Engineer: The target is the carrier domain of AmbE, the AMB antimetabolite synthetase of Pseudomonas aeruginosa. Its sequence is AEDSVELRRVLKVLSRVLGRPLAADQGFASAGGHSLLGVQAIAELRRLTGRQLSLGLLQGDPDAREVVRRCHAAD

The starting binder is a nanobody, numbered sequentially along its chain: QVQLVESGGGLVQAGGSLRLSCAASGSISRYNIMGWYRQAPGKERELVAAINSGGSTNYADSVKGRFTISRDNAKNTVYLQMNSLKPEDTAVYYCNFLNFRSEDWWSDATDYWGKGTPVTVSS

In silico complex, binder last:
């Protein structure tokens, strides 16, 4: 199965939260993300994936591809 | 450990108002985020509003202009003023406390949740 659909969904969430388009290789914090936006992003990603995600998922300024990988590893 | 005590829920007519409160006690970090989530039957829990210790806020789009989150740092209490209530606001509302051990929020936040307070908005 391809990751492109999941990547698009994650990019849509992160871009909406940031208020601007996020490139797939651009980090959340580098694009202007901060703790309140991170809380919002995690809440939306929980709904999207059904997984028990924490704010730590956004540690280290991940880009959307890394976020997808971390969502798969979460539980 | 952080304990959360919610109050203020209940039954209200559409168009009415409610004010929720949540008092946090225990090991309260200088850096924290308090918030309100809600969960309606058969739906996923969703963020309603959040506020950091400096007073900055964000809101779900569905509640902007109707709900106001505020906090009293001396009492470690968060409030949700809910105005112009609609039947679709019916849910169990949960207080959330996110305790950061340091300024680096990326690495060591701890989540705490209240028991939830039911809100029913009748048509």
């Amino acid at each position: 199965a391809e990751d492109s659909v999941e990547l698009r969904r994650v990019l849509k969430v992160l871009s909406r939260v940031l208020g601007r388009p996020l490139a797939a290789d651009q980090g959340f914090a580098s694009a202007g993300g901060h703790s309140l936006l991170g809380v919002q992003a995690i809440a939306e990603l929980r709904r999207l994936t059904g997984r028990q995600l924490s704010l730590g998922l956004l540690q280290g300024d991940p880009d959307a591809r890394e976020v997808v990988r971390r969502c798969h590893a979460a539980d | 450990q952080v304990q959360l005590v919610e109050s203020g829920g209940g039954l209200v007519q559409a168009g009415g108002s409610l004010r929720l409160s949540c008092a946090a006690s225990g090991s309260i970090s200088r850096y924290n985020i308090m918030g309100w989530y809600r969960q309606a039957p058969g739906k996923e829990r969703e963020l309603v509003a959040a506020i950091n210790s400096g007073g900055s806020t964000n809101y779900a789009d569905s509640v902007k202009g109707r709900f106001t989150i505020s906090r009293d740092n001396a009492k470690n209490t968060v409030y949700l003023q809910m105005n112009s209530l609609k039947p679709e606001d019916t849910a169990v509302y949960y207080c959330n406390f996110l305790n950061f051990r340091s300024e680096d929020w990326w690495s060591d936040a701890t989540d705490y949740w209240g028991k939830g307070t039911p809100v029913t908005v009748s048509s």

Where does it sit?

Analyst: On a mostly helical surface that includes target residues S35, L36, V39, Q40, A43, R46 and R47, along with F28, L55, L58 and loop residues H34 and Q59. All structures and binding outcomes here are computed, with no measurements behind them. Each variant is compared with the template, the best design so far.

Engineer: Say whether N58->E, in the binder's CDR2, raises binding.

Analyst: It doesn't; predicted binding falls. N58 touches target L36 and hydrogen-bonds to its backbone and to Q40. Glutamate keeps only the touch, probably because it cannot donate hydrogen bonds. The salt bridge from binder E46 to target R47 also disappears.

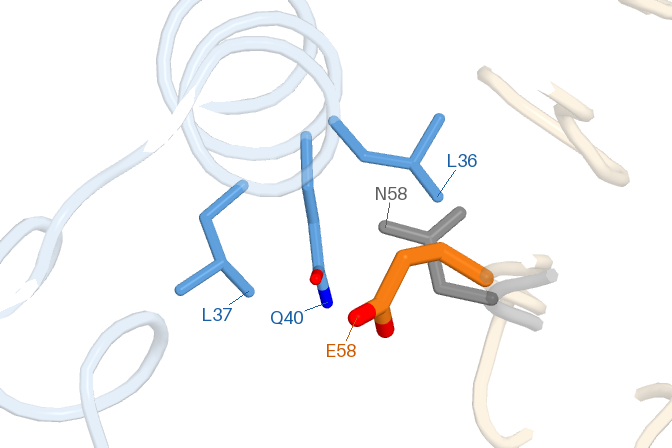
N58->E near target L36, L37 and Q40, with the old side chain gray, the new one orange and target residues blue. The close-ups each come from a single predicted structure, whose polar contacts are dashed; some don't hold up in repeat predictions, and the text doesn't count them.

Engineer: How would L98->T, in CDR3, change engagement with the target?

Analyst: It weakens predicted engagement. L98 rests against target L55, while the shorter, more polar threonine finds no steady partner, suggesting a lost hydrophobic contact. Binder W105 picks up target F28 and L58, but the E46 salt bridge goes.

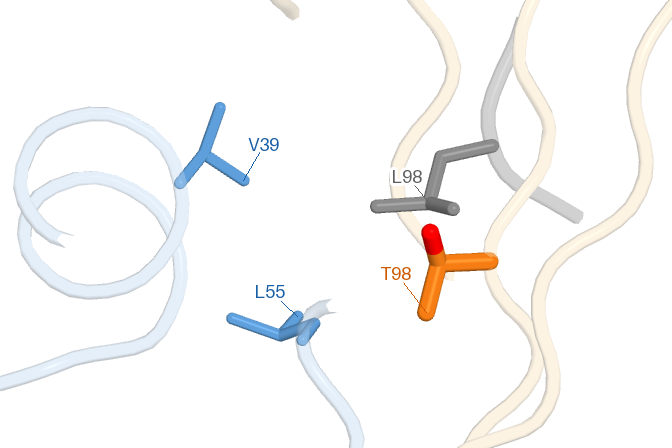
L98->T beside target V39 and L55.

Engineer: Would you expect F100->L, also in CDR3, to help?

Analyst: No, modelled engagement seems unaffected. F100 lies against target L55, which leucine only grazes, so that contact apparently contributes little in this template.

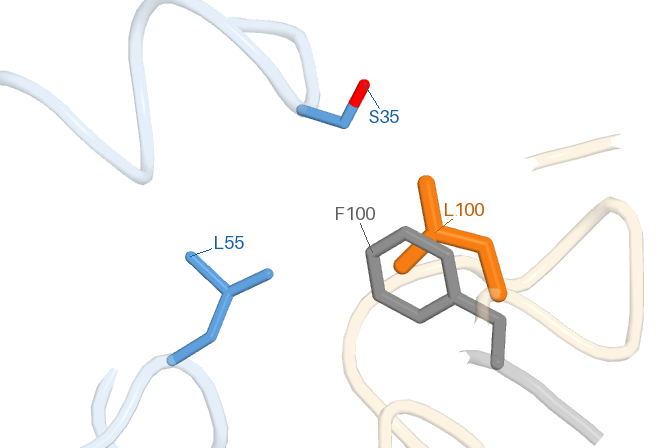
F100->L with target S35 and L55.

Engineer: Does A50->S, in CDR2, strengthen binding?

Analyst: No, predicted binding gets much weaker, and the nanobody has no reliable placement. A50 sits at the edge of contact with target L36 and V39. A hydroxyl may be costly beside those nonpolar side chains, though such light contact hardly explains so large a drop.

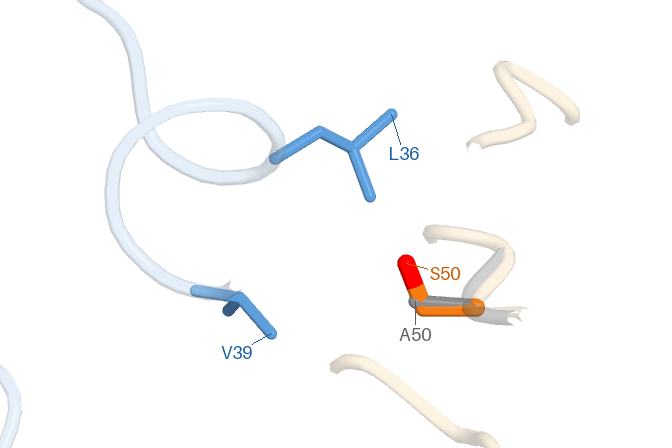
A50->S near target L36 and V39, with the variant laid onto the earlier pose.

Engineer: Say whether W106->H, in CDR3, raises binding.

Analyst: It doesn't; it lowers computed binding. Tryptophan covers target F28, A29, L58 and Q59, whereas histidine just brushes Q59 and G60. The smaller, more polar ring seems a poor match for this largely nonpolar patch, even with binder W105 gaining F28 and L58.

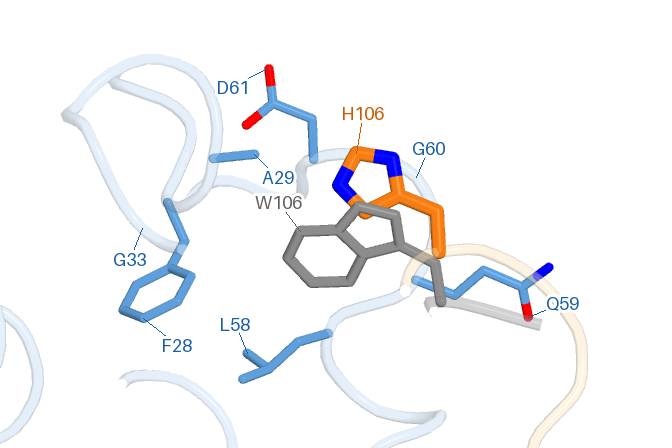
W106->H among target F28, A29, L58, Q59 and G60.

Engineer: How would I33->V, in CDR1, change engagement?

Analyst: It sharply weakens predicted engagement. I33 nestles against target S35, L36 and V39, and with valine no dependable pose emerges. Only one methyl group is removed, which suggests that this spot needs filling closely.

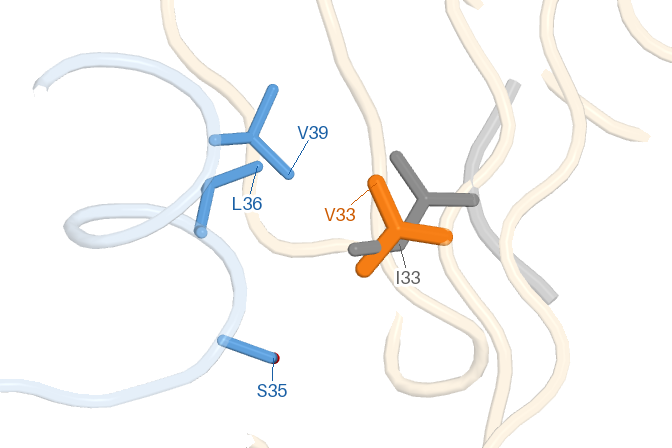
I33->V beside target S35, L36 and V39.

Engineer: Would you expect D111->E, in CDR3, to help?

Analyst: Yes, it should help, by the prediction, and this variant becomes the template. Both acids form a salt bridge with target R46, so the contacts alone don't explain the gain. Glutamate's extra methylene may let it reach the arginine more comfortably.

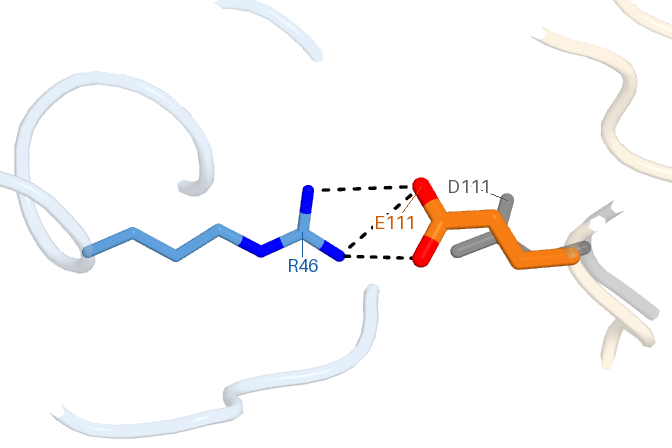
D111->E opposite target R46.

Engineer: Does I33->F strengthen binding?

Analyst: No, modelled binding gets far weaker. Isoleucine's fit against target S35, L36 and V39 gives way to an uncertain pose. With both a smaller and a larger hydrophobic residue faring badly, shape appears to matter more here than greasiness.

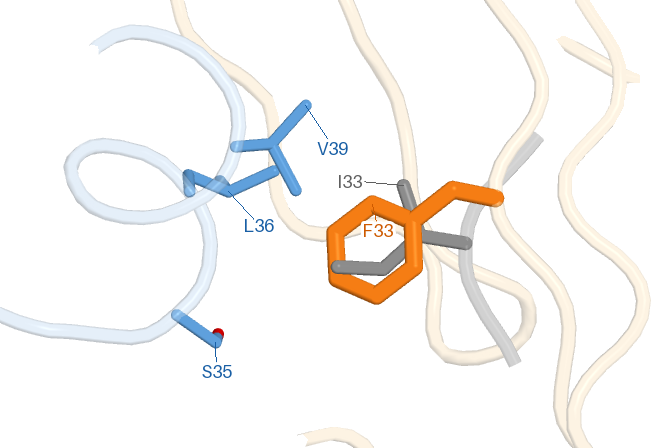
I33->F with target S35, L36 and V39.

Engineer: Say whether E111->V raises binding.

Analyst: It doesn't; predicted binding drops steeply, and no trustworthy complex forms. Valine is short and uncharged, so it cannot replace glutamate's salt bridge with target R46, which may anchor this part of CDR3.

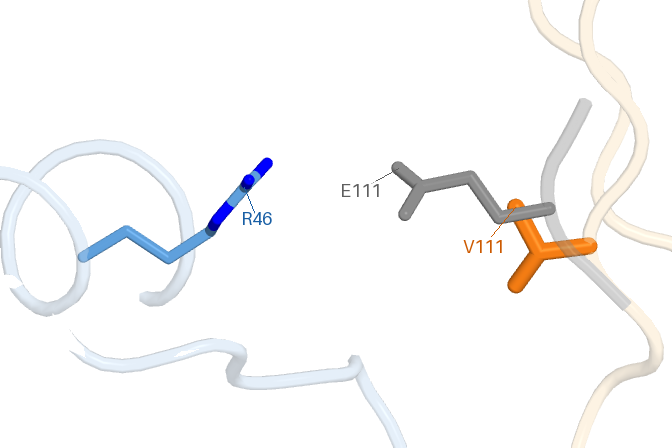
E111->V near target R46.

Engineer: How would E111->M change engagement?

Analyst: It greatly weakens computed engagement, again leaving the pose unresolved. Methionine has roughly glutamate's reach but no charge to offer target R46, so length alone appears insufficient.

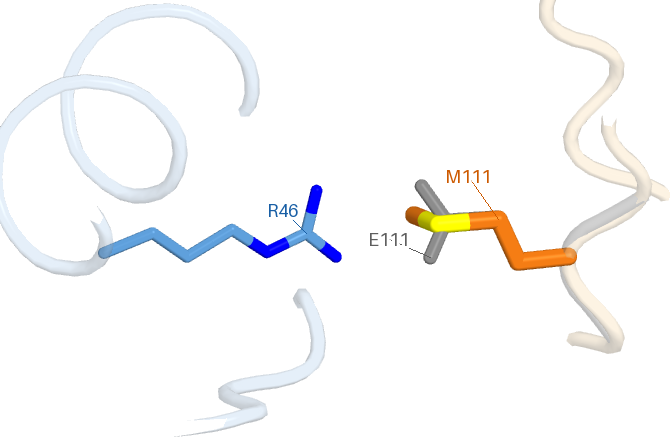
E111->M near target R46, with the variant laid onto the earlier pose.

Engineer: Would you expect S56->E, in CDR2, to help?

Analyst: No, predicted engagement is about the same. Serine and glutamate both merely skim target L36. The position seems peripheral, and the added charge finds no partner.

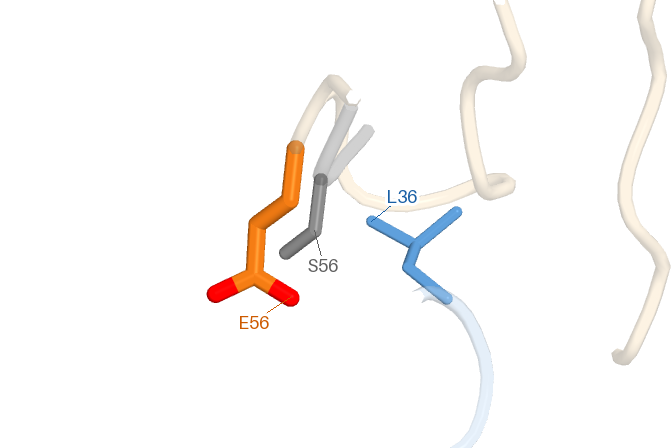
S56->E beside target L36.

Engineer: Does F100->Y strengthen binding?

Analyst: No, modelled binding stays about the same. Tyrosine trades phenylalanine's contact with target L55 for a hydrogen bond to S35, while binder W106 loses target A29. The changes may roughly cancel, and the template keeps F100.

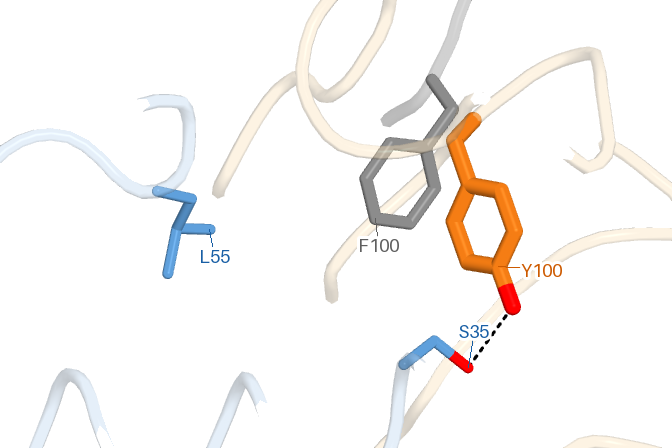
F100->Y with target S35 and L55.

Engineer: Say whether E111->R raises binding.

Analyst: It doesn't; it lowers predicted binding severely, with no credible placement left. The acid that paired with target R46 becomes a like charge, which should repel it. Since the neutral replacements also fare badly, losing the acid may be explanation enough.

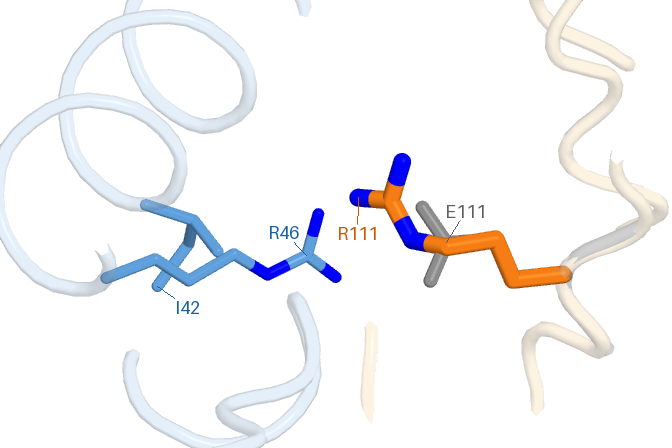
E111->R near target I42 and R46, with the variant laid onto the earlier pose.

Engineer: How would W106->L change engagement?

Analyst: It strengthens predicted engagement, and L106 joins E111 in the template. Here tryptophan touches target A29, L58 and Q59. Leucine keeps A29 and L58, exchanges Q59 for D61, and forms a backbone-to-backbone hydrogen bond with G60. Binder W105 gains target F28 and L58, but it also does so with histidine at 106. The likelier advantage is a compact, nonpolar side chain that preserves packing while letting the backbones meet.

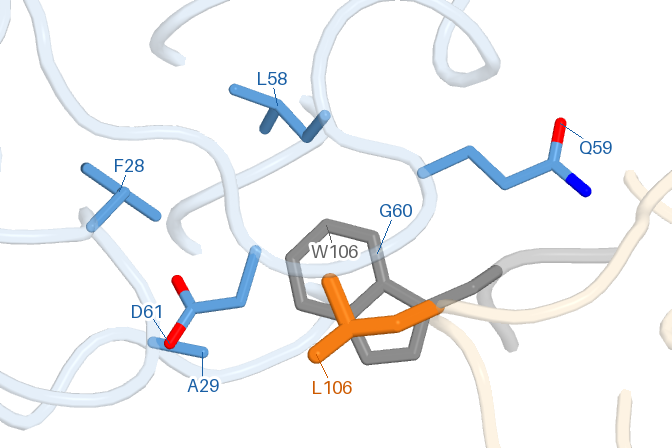
W106->L among target F28, A29, L58, Q59, G60 and D61.

Engineer: Would you expect F100->Y to help on this template?

Analyst: No, it is predicted to hinder engagement. Tyrosine again gives up target L55, but now only brushes S35, with no hydrogen bond in return. Binder E46 loses target R47, and binder L106 loses A29. New contacts from binder Y37, L98 and S107, to target A43, L55 and Q59 respectively, apparently don't compensate. A neutral substitution can turn costly once its neighbours change.

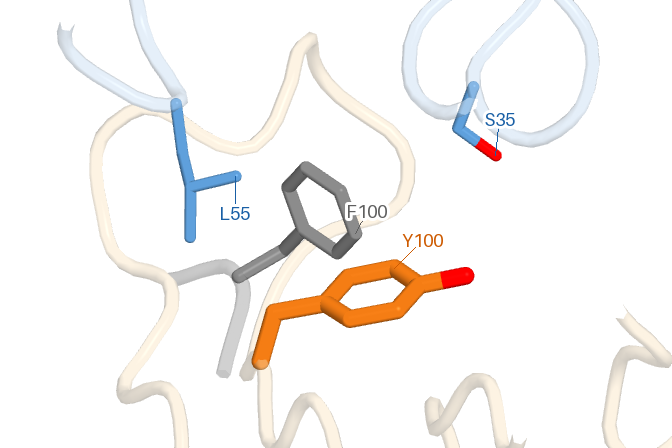
F100->Y in the L106 template, with target S35 and L55.

Engineer: Does S107->W, in CDR3, strengthen binding?

Analyst: Yes, it strengthens predicted binding and is carried forward. Serine offers only a backbone hydrogen bond to target Q59. Tryptophan spreads across F28, H34, S35, L55, L58 and Q59, and its backbone bonds to that of G56. Binder Y31 gains a hydrogen bond to target S35, and binder N58 replaces N52 against target L36. The broad surface under the indole ring plausibly outweighs the loss of the E46 salt bridge to target R47.

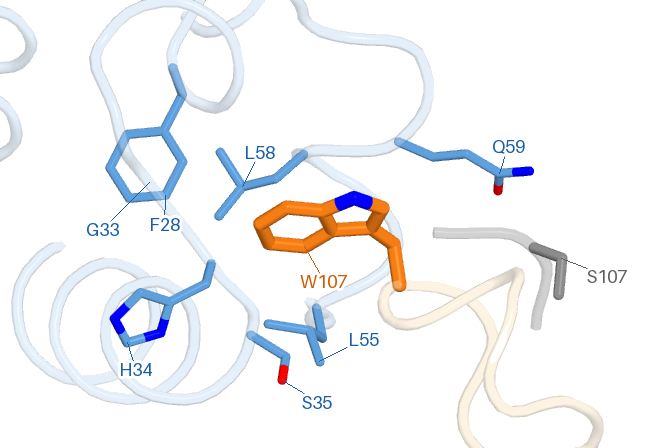
S107->W among target F28, H34, S35, L55, L58 and Q59, with the old binder laid onto the new pose.

Engineer: Say whether N58->R raises binding.

Analyst: It does, in the prediction, and R58 enters the template. Asparagine touches target L36 and hydrogen-bonds to its backbone. Arginine runs along L36, L37 and Q40, hydrogen-bonding to Q40 and the backbone of V17. Binder Y59 adds a backbone hydrogen bond to Q40, and the E46 salt bridge returns. A long side chain ending in hydrogen-bond donors seems to suit this spot, consistent with glutamate's poorer showing.

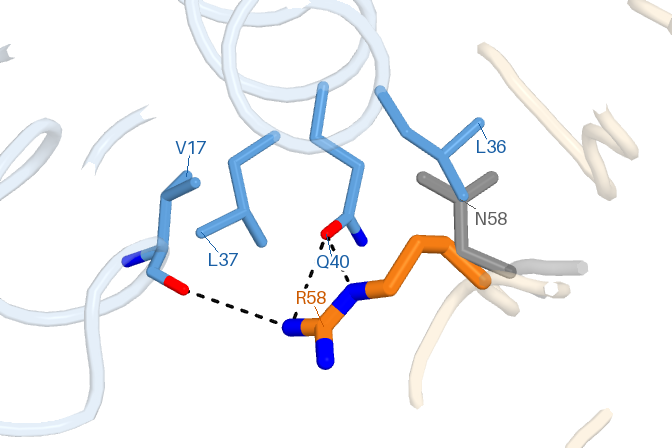
N58->R with target V17, L36, L37 and Q40.

Engineer: Which design comes out best overall?

Analyst: The one carrying N58->R/W106->L/S107->W/D111->E. Its predicted binding is far better than that of the starting design, and its interface is modelled with confidence. Its sequence is QVQLVESGGGLVQAGGSLRLSCAASGSISRYNIMGWYRQAPGKERELVAAINSGGSTRYADSVKGRFTISRDNAKNTVYLQMNSLKPEDTAVYYCNFLNFRSEDWLWDATEYWGKGTPVTVSS

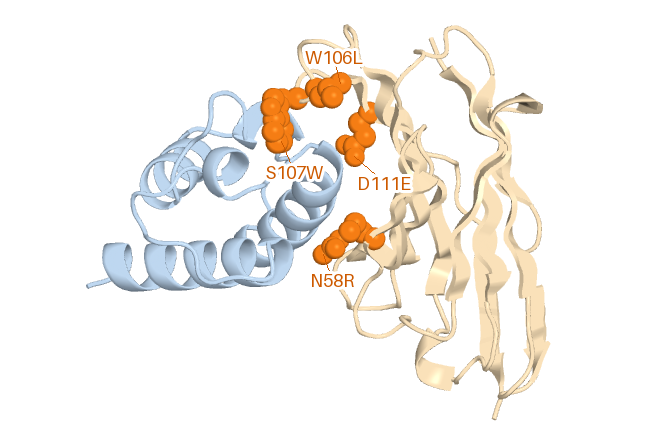
The whole final complex, with the target pale blue, the binder pale orange and side chains that differ from the start as orange spheres.

Engineer: What does this target want from a binder?

Analyst: The predictions favor a closely fitting isoleucine at binder position 33, against target S35, L36 and V39, and an acid at 111, preferably glutamate, facing R46. They favor tryptophan at 107, covering the patch around target F28, L55 and L58, and a long hydrogen-bond donor, arginine, at 58, reaching V17 and Q40.

Binder F100 supports these against target S35 and L55, as do framework residues Y37, L47 and E46 along the helix from target V39 to R47. Leucine is favored at 106, although it has no steady target contact in the final model.

The predictions argue most strongly against resizing I33, putting serine at 50, or removing or reversing the charge at 111. They also disfavor glutamate at 58, threonine at 98, histidine at 106 and, with L106 present, tyrosine at 100.